Interviewer: This site on a bacterial XRE family transcriptional regulator mixes greasy side chains with charged and polar ones, along a helix and a neighbouring strand. How does a nanobody cover the former without leaving the latter short of partners?

The target sequence is: MTNERYTNVWDAIEGQPAEAGNMKLRSELMIALKQRIAQLELSQARAAQRLGVAQPRVSDLLRGKINLFGLDALANMAAAVGLRVDLSRCTHPHDA

The starting nanobody is: EVQLVESGGGLVQAGGSLRLSCVASGITLEGRVLAWYRQPPGNERDWVATIGSYLTVYADSVKGRFTVSRDNAKNTLYLQMNSLEPEDTATYYCWDNEAKIWGQGTLVTVSS

Computed backbone of the complex, before any changes:
């Protein structure tokens, strides 16, 4: 835990910066999963089979219901569809 | 008025390299989720790579050969393409996931 400064509205509302970063990472994973599912041309039913989840779970994913998906669940889904994720080192350039 | 303008395409020999650029205006790219897609002649647009603040992902066909990056000071997205193959021949587009907009594309032709 290096720095606990609020840098934007999300940080202030969602609490500490680490939680804001977690939400952003989960959002990025969900976007990548949607892109991968579309690339594979999977129906929601086929996506559910591939992901090992119920079809309503896929609907929630595609609708961006971020609060229903933890990081572990999203990482498992990425692995299930063969999405290899390279985590970029997040060096925040000083502002702007 | 948001615009994305790709450049850097051209003719290159198999095994060669090219660097594509996508310059944005009307938005700031920092913090956004951006992607490259490509459309081979006569085919549908295929996803190539996505970059966000925390993660970068690549389609299997380009992994290890292509690198996506971002220069926030220049408000520009890049695609470094190495070890090019004739199958990489396509019009390449950048995409902004938030604004849901495409650039106009830049043609890459890889000859054998």
């Amino acid at each position: 835990m290096t720095n606990e400064r609020y840098t934007n509205v999300w940080d202030a509302i969602e609490g500490q910066p680490a939680e804001a970063g977690n939400m952003k990472l989960r959002s990025e994973l969900m976007i990548a999963l949607k892109q991968r599912i579309a690339q594979l041309e999977l129906s929601q039913a086929r996506a559910a089979q591939r992901l090992g989840v119920a079809q309503p779970r896929v609907s929630d994913l595609l609708r961006g219901k971020i609060n229903l998906f933890g990081l572990d669940a999203l990482a498992n889904m990425a692995a299930a569809v063969g999405l290899r994720v390279d985590l970029s080192r997040c060096t925040h350039p000083h502002d702007a | 008025e948001v615009q994305l303008v790709e450049s850097g395409g051209g003719l290159v020999q198999a095994g060669g390299s090219l660097r594509l650029s996508c310059v944005a205006s009307g938005i700031t790219l920092e913090g956004r989720v951006l992607a490259w897609y490509r459309q081979p002649p006569g085919n549908e647009r295929d996803w190539v790579a996505t970059i966000g603040s925390y993660l970068t992902v690549y389609a299997d066909s380009v992994k290890g050969r292509f690198t996506v990056s971002r220069d926030n000071a220049k408000n520009t997205l890049y695609l470094q393409m190495n070890s090019l193959e004739p199958e990489d021949t396509a019009t390449y587009y950048c995409w902004d996931n938030e604004a849901k907009i495409w650039g106009q594309g830049t043609l890459v032709t890889v000859s054998s």

Designer: It begins with CDR2 lying against both helix and strand, flanked by CDR1, CDR3 and framework contacts. The structures, and whether each change helps or hurts binding, are computed predictions that no measurement confirms. Numbering runs sequentially along each chain, not by an antibody scheme.

Interviewer: What does Y54Q do in CDR2?

Designer: It scores far below the starting design. The binder's Tyr54 rests against Gly21, Lys24, Leu25 and Glu28 of the target helix. With glutamine, no reliable pose emerges, so I can only infer that the ring helps seat the loop.

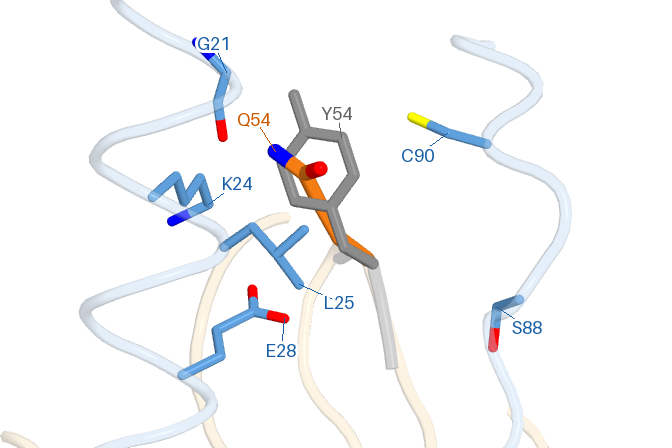
Y54Q is laid onto the earlier pose near target Gly21, Lys24, Leu25 and Glu28, with the old side chain gray, the new one orange and target residues blue. In every panel, a dashed line is a polar contact in that particular model; some don't hold up in repeat predictions, and the text doesn't count them.

Interviewer: And Y54E?

Designer: That variant scores below the start, and its placement is also uncertain. Glutamate removes the ring and could put a negative charge near the target's Glu28, though that repulsion is conjecture.

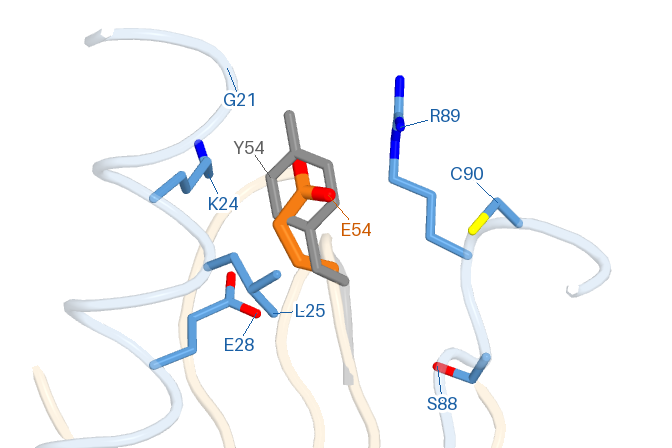
Y54E is shown with target Gly21, Lys24, Leu25, Glu28 and Ser88.

Interviewer: What about N97S, in CDR3?

Designer: It scores about level with the start and is not kept. Serine gives up most of asparagine's contact with target Ile31, while the binder's Tyr37 gains a hydrogen bond to target Gln35. The two may offset each other.

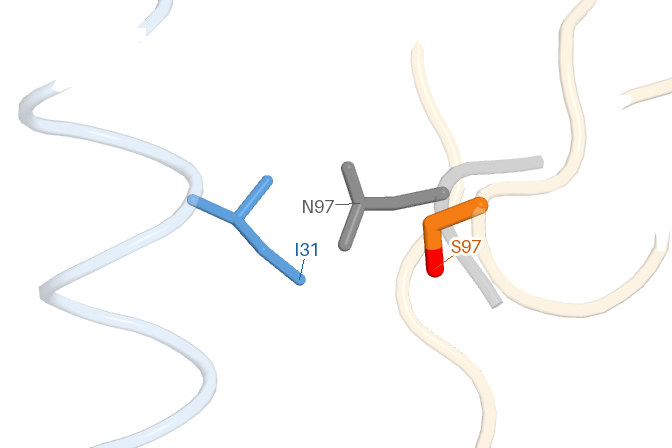
N97S is shown beside target Ile31.

Interviewer: How does S53K fare in CDR2?

Designer: It scores above the start and becomes the running best. Like serine, lysine lies against target Lys24 and bonds through its backbone to Glu28. The differences are elsewhere: binder Ile51 now touches target Ser88, and the backbones of binder Gly52 and Leu55 hydrogen-bond to it, while some packing on target Ile31, Leu83 and Arg84 goes. The benefit may come from how the loop settles.

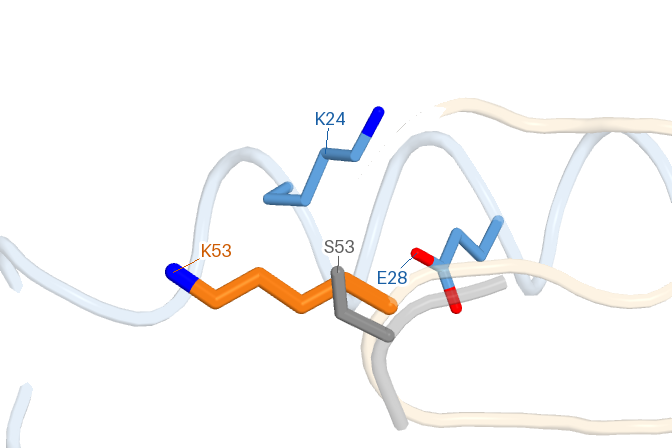
S53K is shown near target Lys24 and Glu28, with the old binder laid onto the new pose.

Interviewer: With Lys53 in the binder, what does T50N do?

Designer: This CDR2 replacement scores above the running best and is carried forward. Both side chains hydrogen-bond to target Gln35, but now binder Tyr37 does too. In the framework, Asp46 also bonds to target Gln39 and Trp47 meets target Arg36, although CDR2 loses some packing. An amide can both donate and accept hydrogen bonds, which may suit this polar stretch of helix.

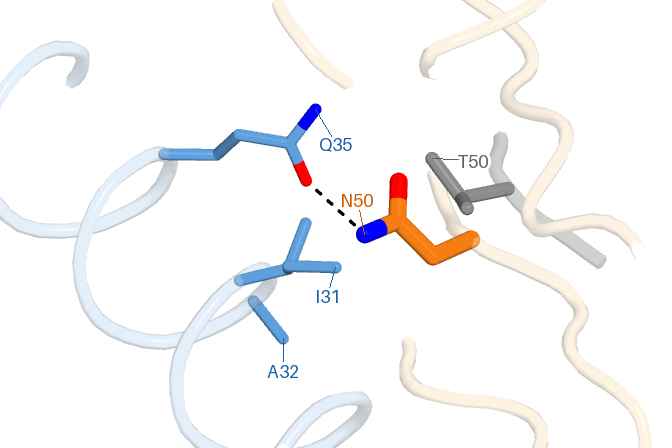
T50N is shown with target Ile31, Ala32 and Gln35.

Interviewer: What happens with G31S, in CDR1?

Designer: The variant scores about the same as the running best, so glycine stays. The hydrogen bond to target Lys24 comes from the backbone, and serine preserves it. Binder Lys53 regains contact with that same lysine, to no evident advantage.

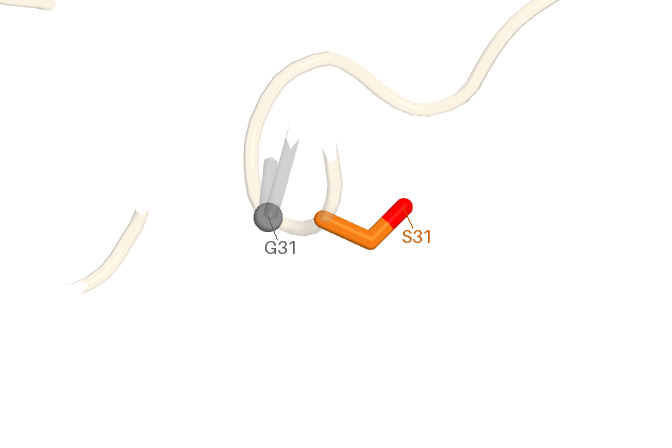
G31S is shown with no target residue close enough to be drawn.

Interviewer: And Y54I?

Designer: It scores below the running best. Isoleucine keeps the backbone bonds and touches target Val9, Ala12 and Ile13 as well as Lys24, Leu25 and Glu28, but leaves Gly21. Binder Asp46 and Trp47 lose contacts with target Gln35, Arg36 and Gln39. Hydrophobicity alone seems insufficient: a branched side chain may seat the binder differently from a flat ring.

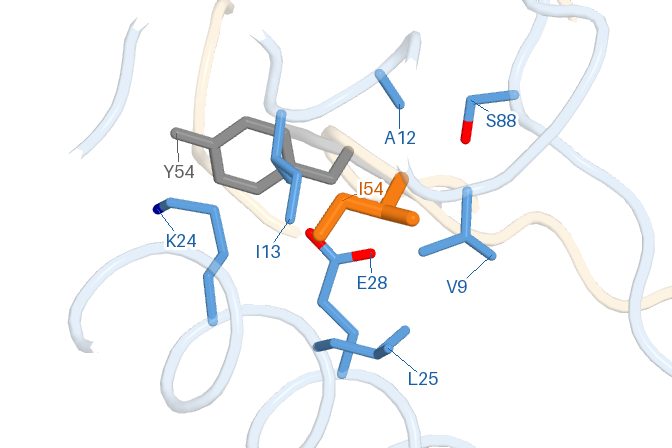
Y54I is shown among target Val9, Ala12, Ile13, Lys24, Leu25 and Glu28.

Interviewer: What of T56V, where CDR2 meets the target strand?

Designer: It scores on a par with the running best and is not adopted. Valine has threonine's shape without the hydroxyl, so a hydrogen bond to target Ser88 becomes simple packing, and some nearby contacts go. The backbone pairing with target Asp86 survives, and probably matters more.

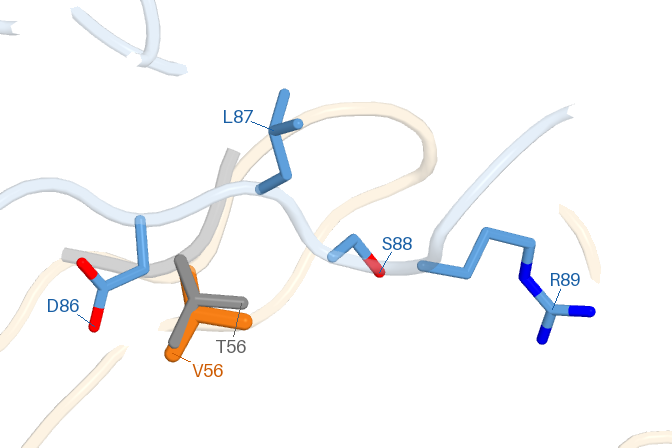
T56V is shown alongside target Asp86, Leu87, Ser88 and Arg89.

Interviewer: How about N50M?

Designer: Methionine scores below the running best. It lies against target Glu28, Ile31 and Ala32, but the hydrogen bonds from binder positions 50 and 37 to target Gln35 disappear, as does binder Gly31's bond to target Lys24. Binder Asn97 picks up Gln35, apparently without making up the loss. I infer that this spot prefers a compact polar partner.

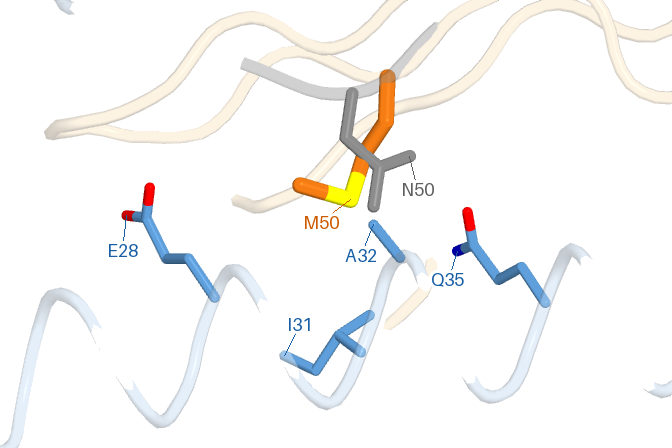
N50M is shown with target Glu28, Ile31, Ala32 and Gln35.

Interviewer: What does Y54H give?

Designer: A variant that scores roughly level with the running best, so tyrosine stays. Histidine loses target Gly21 but still covers Lys24, Leu25 and Glu28, with the backbone bonds to Glu28 and Ser88 intact. That suggests a flat aromatic ring is the useful feature, even a smaller, more polar one.

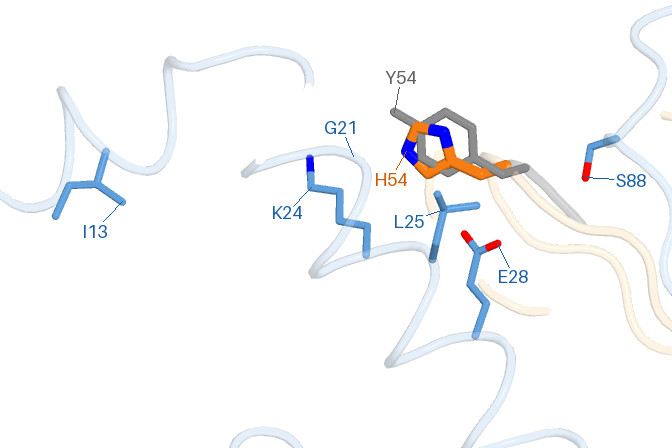
Y54H is shown with target Gly21, Lys24, Leu25, Glu28 and Ser88.

Interviewer: And next door, L55F?

Designer: That scores far below the running best. Leucine sits between helix and strand, touching target Trp10, Leu25 and Val85. Phenylalanine keeps the latter two and the backbone bonds, trading Trp10 for Ala12 and Leu29, while framework contacts with target Arg36 and Arg89 vanish. The rigid ring may be too bulky here, though the contacts hardly explain so large a drop.

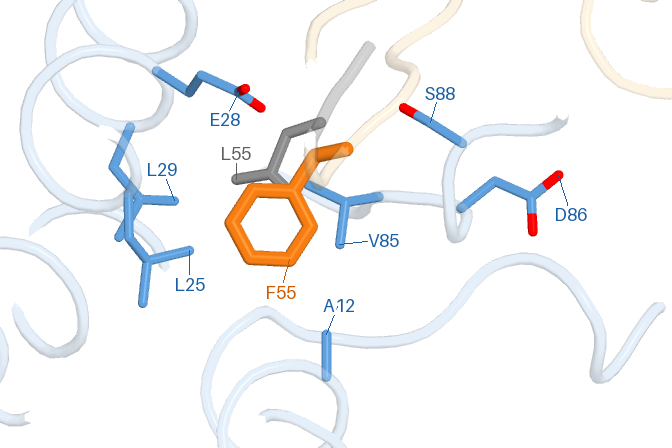
L55F is shown among target Ala12, Leu25, Leu29 and Val85.

Interviewer: Back in CDR1, what does G31R do?

Designer: It scores about even with the running best and is not kept. The backbone bond to target Lys24 is lost and arginine only grazes that residue, so the bond looks dispensable.

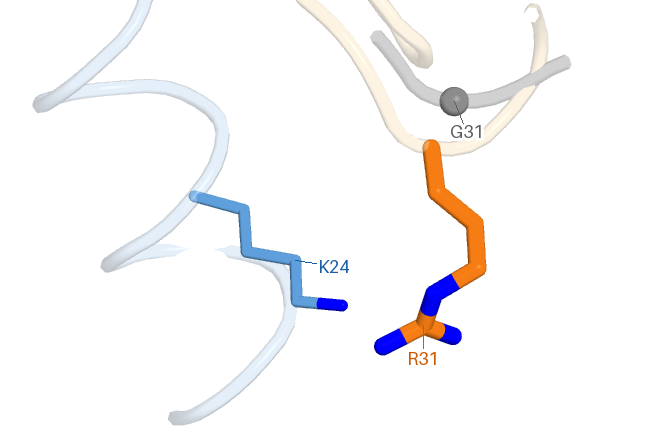
G31R is shown near target Lys24.

Interviewer: And the opposite charge, G31E?

Designer: Glutamate scores below the running best. It retains the backbone bond and adds a salt bridge to target Lys24, but binder Asp46 and Trp47 lose contacts with target Gln35, Arg36 and Gln39. A salt bridge must repay the cost of shedding water, and this one may also draw the binder away from the other end of the helix.

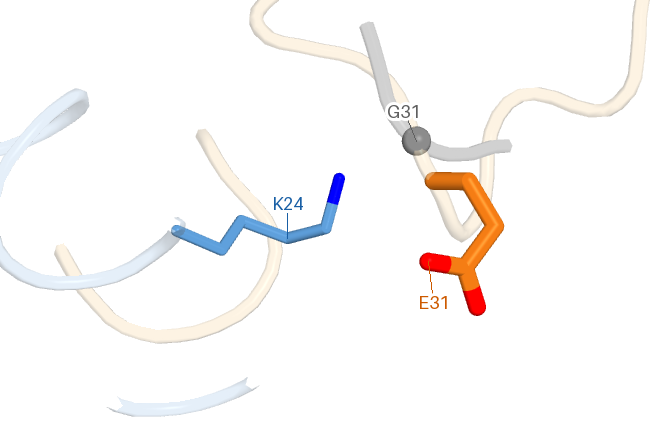
G31E is shown near target Lys24.

Interviewer: How does N97D come out?

Designer: It scores below the running best. Asparagine by now only brushes target Ile31 and Gln35, and aspartate finds no lasting partner. Binder Lys63 gains a salt bridge to target Asp86, but hydrogen bonds to target Gln35 and Gln39 and a contact with Ala32 are lost. Since serine is tolerated in the starting design, the unpaired charge is a plausible cause.

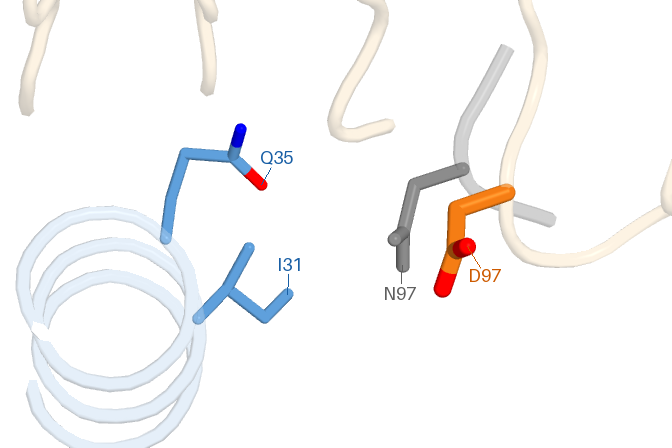
N97D is shown with target Ile31 and Gln35.

Interviewer: What about Y54S?

Designer: Serine scores far below the running best. The backbone bonds to target Glu28 and Ser88 persist, yet the side-chain packing on Gly21, Lys24, Leu25 and Glu28 is gone. Backbone bonding apparently cannot stand in for a ring covering the helix.

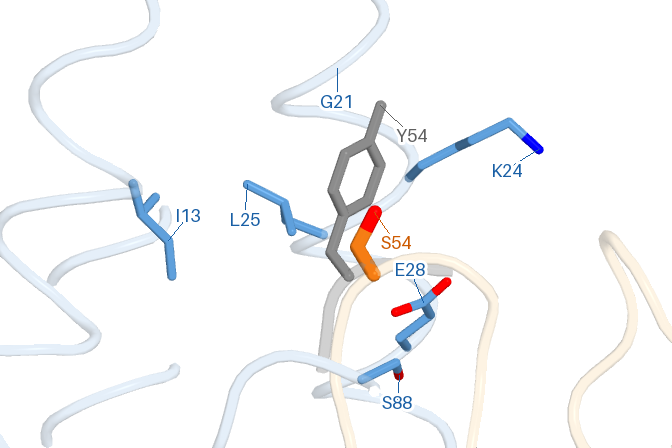
Y54S is shown with target Gly21, Lys24, Leu25, Glu28 and Ser88.

Interviewer: What happens with V33Y, in CDR1?

Designer: The variant scores far below the running best. Valine rests on target Ile31. Tyrosine keeps that contact and reaches target Glu28, bonding to its backbone, but binder Gly31 loses its bond to target Lys24 and binder Trp47 its packing on target Gln39. Losses at both ends of the site suggest that the larger residue props the surfaces apart.

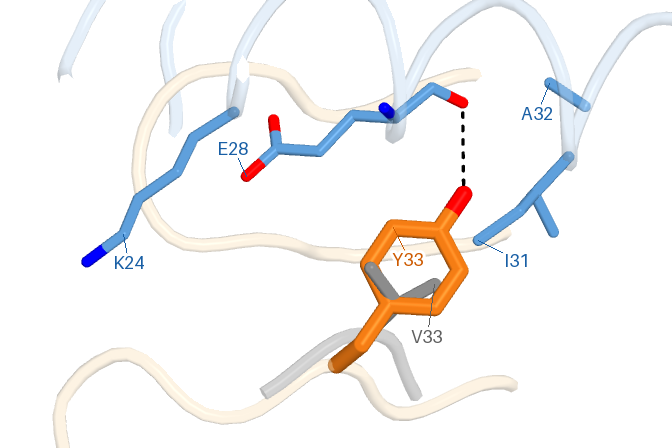
V33Y is shown with target Lys24, Glu28, Ile31 and Ala32.

Interviewer: And A59P, in CDR2?

Designer: It scores above the running best and takes its place. Alanine scarcely reaches target Arg36 and Gln39, whereas proline's ring nestles against both. Binder Lys53 and Asn97 regain packing on target Lys24 and Ile31, while a bond to target Gln35 and a contact with Arg89 go. Proline probably fills a small gap, and may also stiffen the backbone.

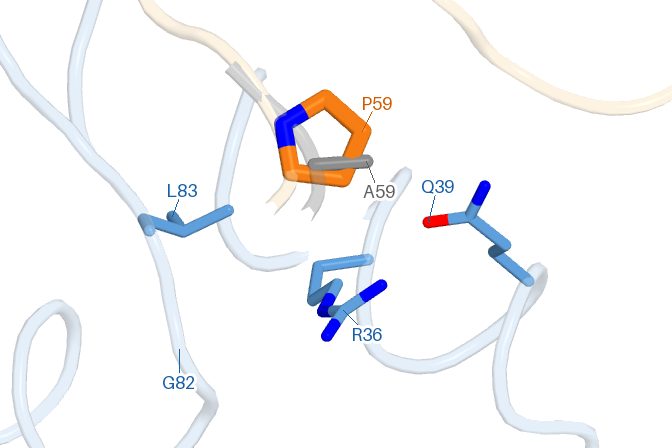
A59P is shown with target Arg36, Gln39, Gly82 and Leu83.

Interviewer: Which design is best overall?

Designer: The one carrying S53K, T50N and A59P. It scores far above the start, and its interface is predicted with confidence.

Its sequence is: EVQLVESGGGLVQAGGSLRLSCVASGITLEGRVLAWYRQPPGNERDWVANIGKYLTVYPDSVKGRFTVSRDNAKNTLYLQMNSLEPEDTATYYCWDNEAKIWGQGTLVTVSS

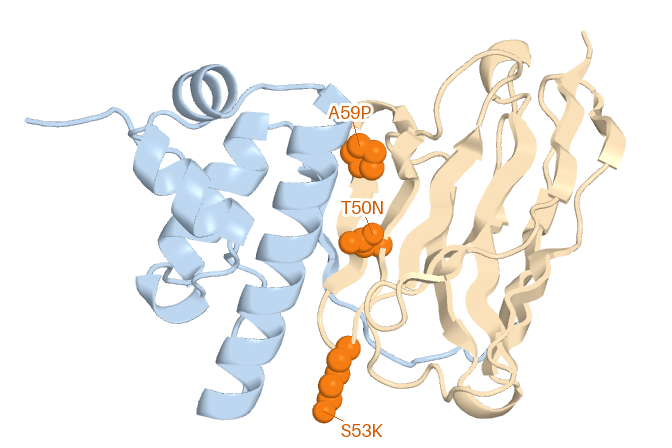
The whole final complex is shown with the target pale blue, the binder pale orange and the side chains of T50N, S53K and A59P as orange spheres.

Interviewer: So what does this target want from a binder?

Designer: The predictions favor an interface carried by CDR2. The backbones of binder residues 54, 56, 58 and 60 pair with target Ser88, Asp86, Arg84 and Gly82, while those of binder residues 53 to 55 hold target Glu28.

Among the binder's side chains, they favor an aromatic ring at 54, leucine at 55 between helix and strand, and a compact valine at 33. Asparagine at 50 partners target Gln35, proline at 59 meets target Arg36 and Gln39, and framework Tyr37, Asp46 and Trp47 support that region. Lysine is preferred to serine at 53, perhaps indirectly.

They disfavor losing the ring at 54, bulky aromatics at 33 or 55, methionine at 50, and acidic residues at 31 or 97. A new local contact is no guarantee of better predicted binding, so weigh it against what the rest of the interface gives up.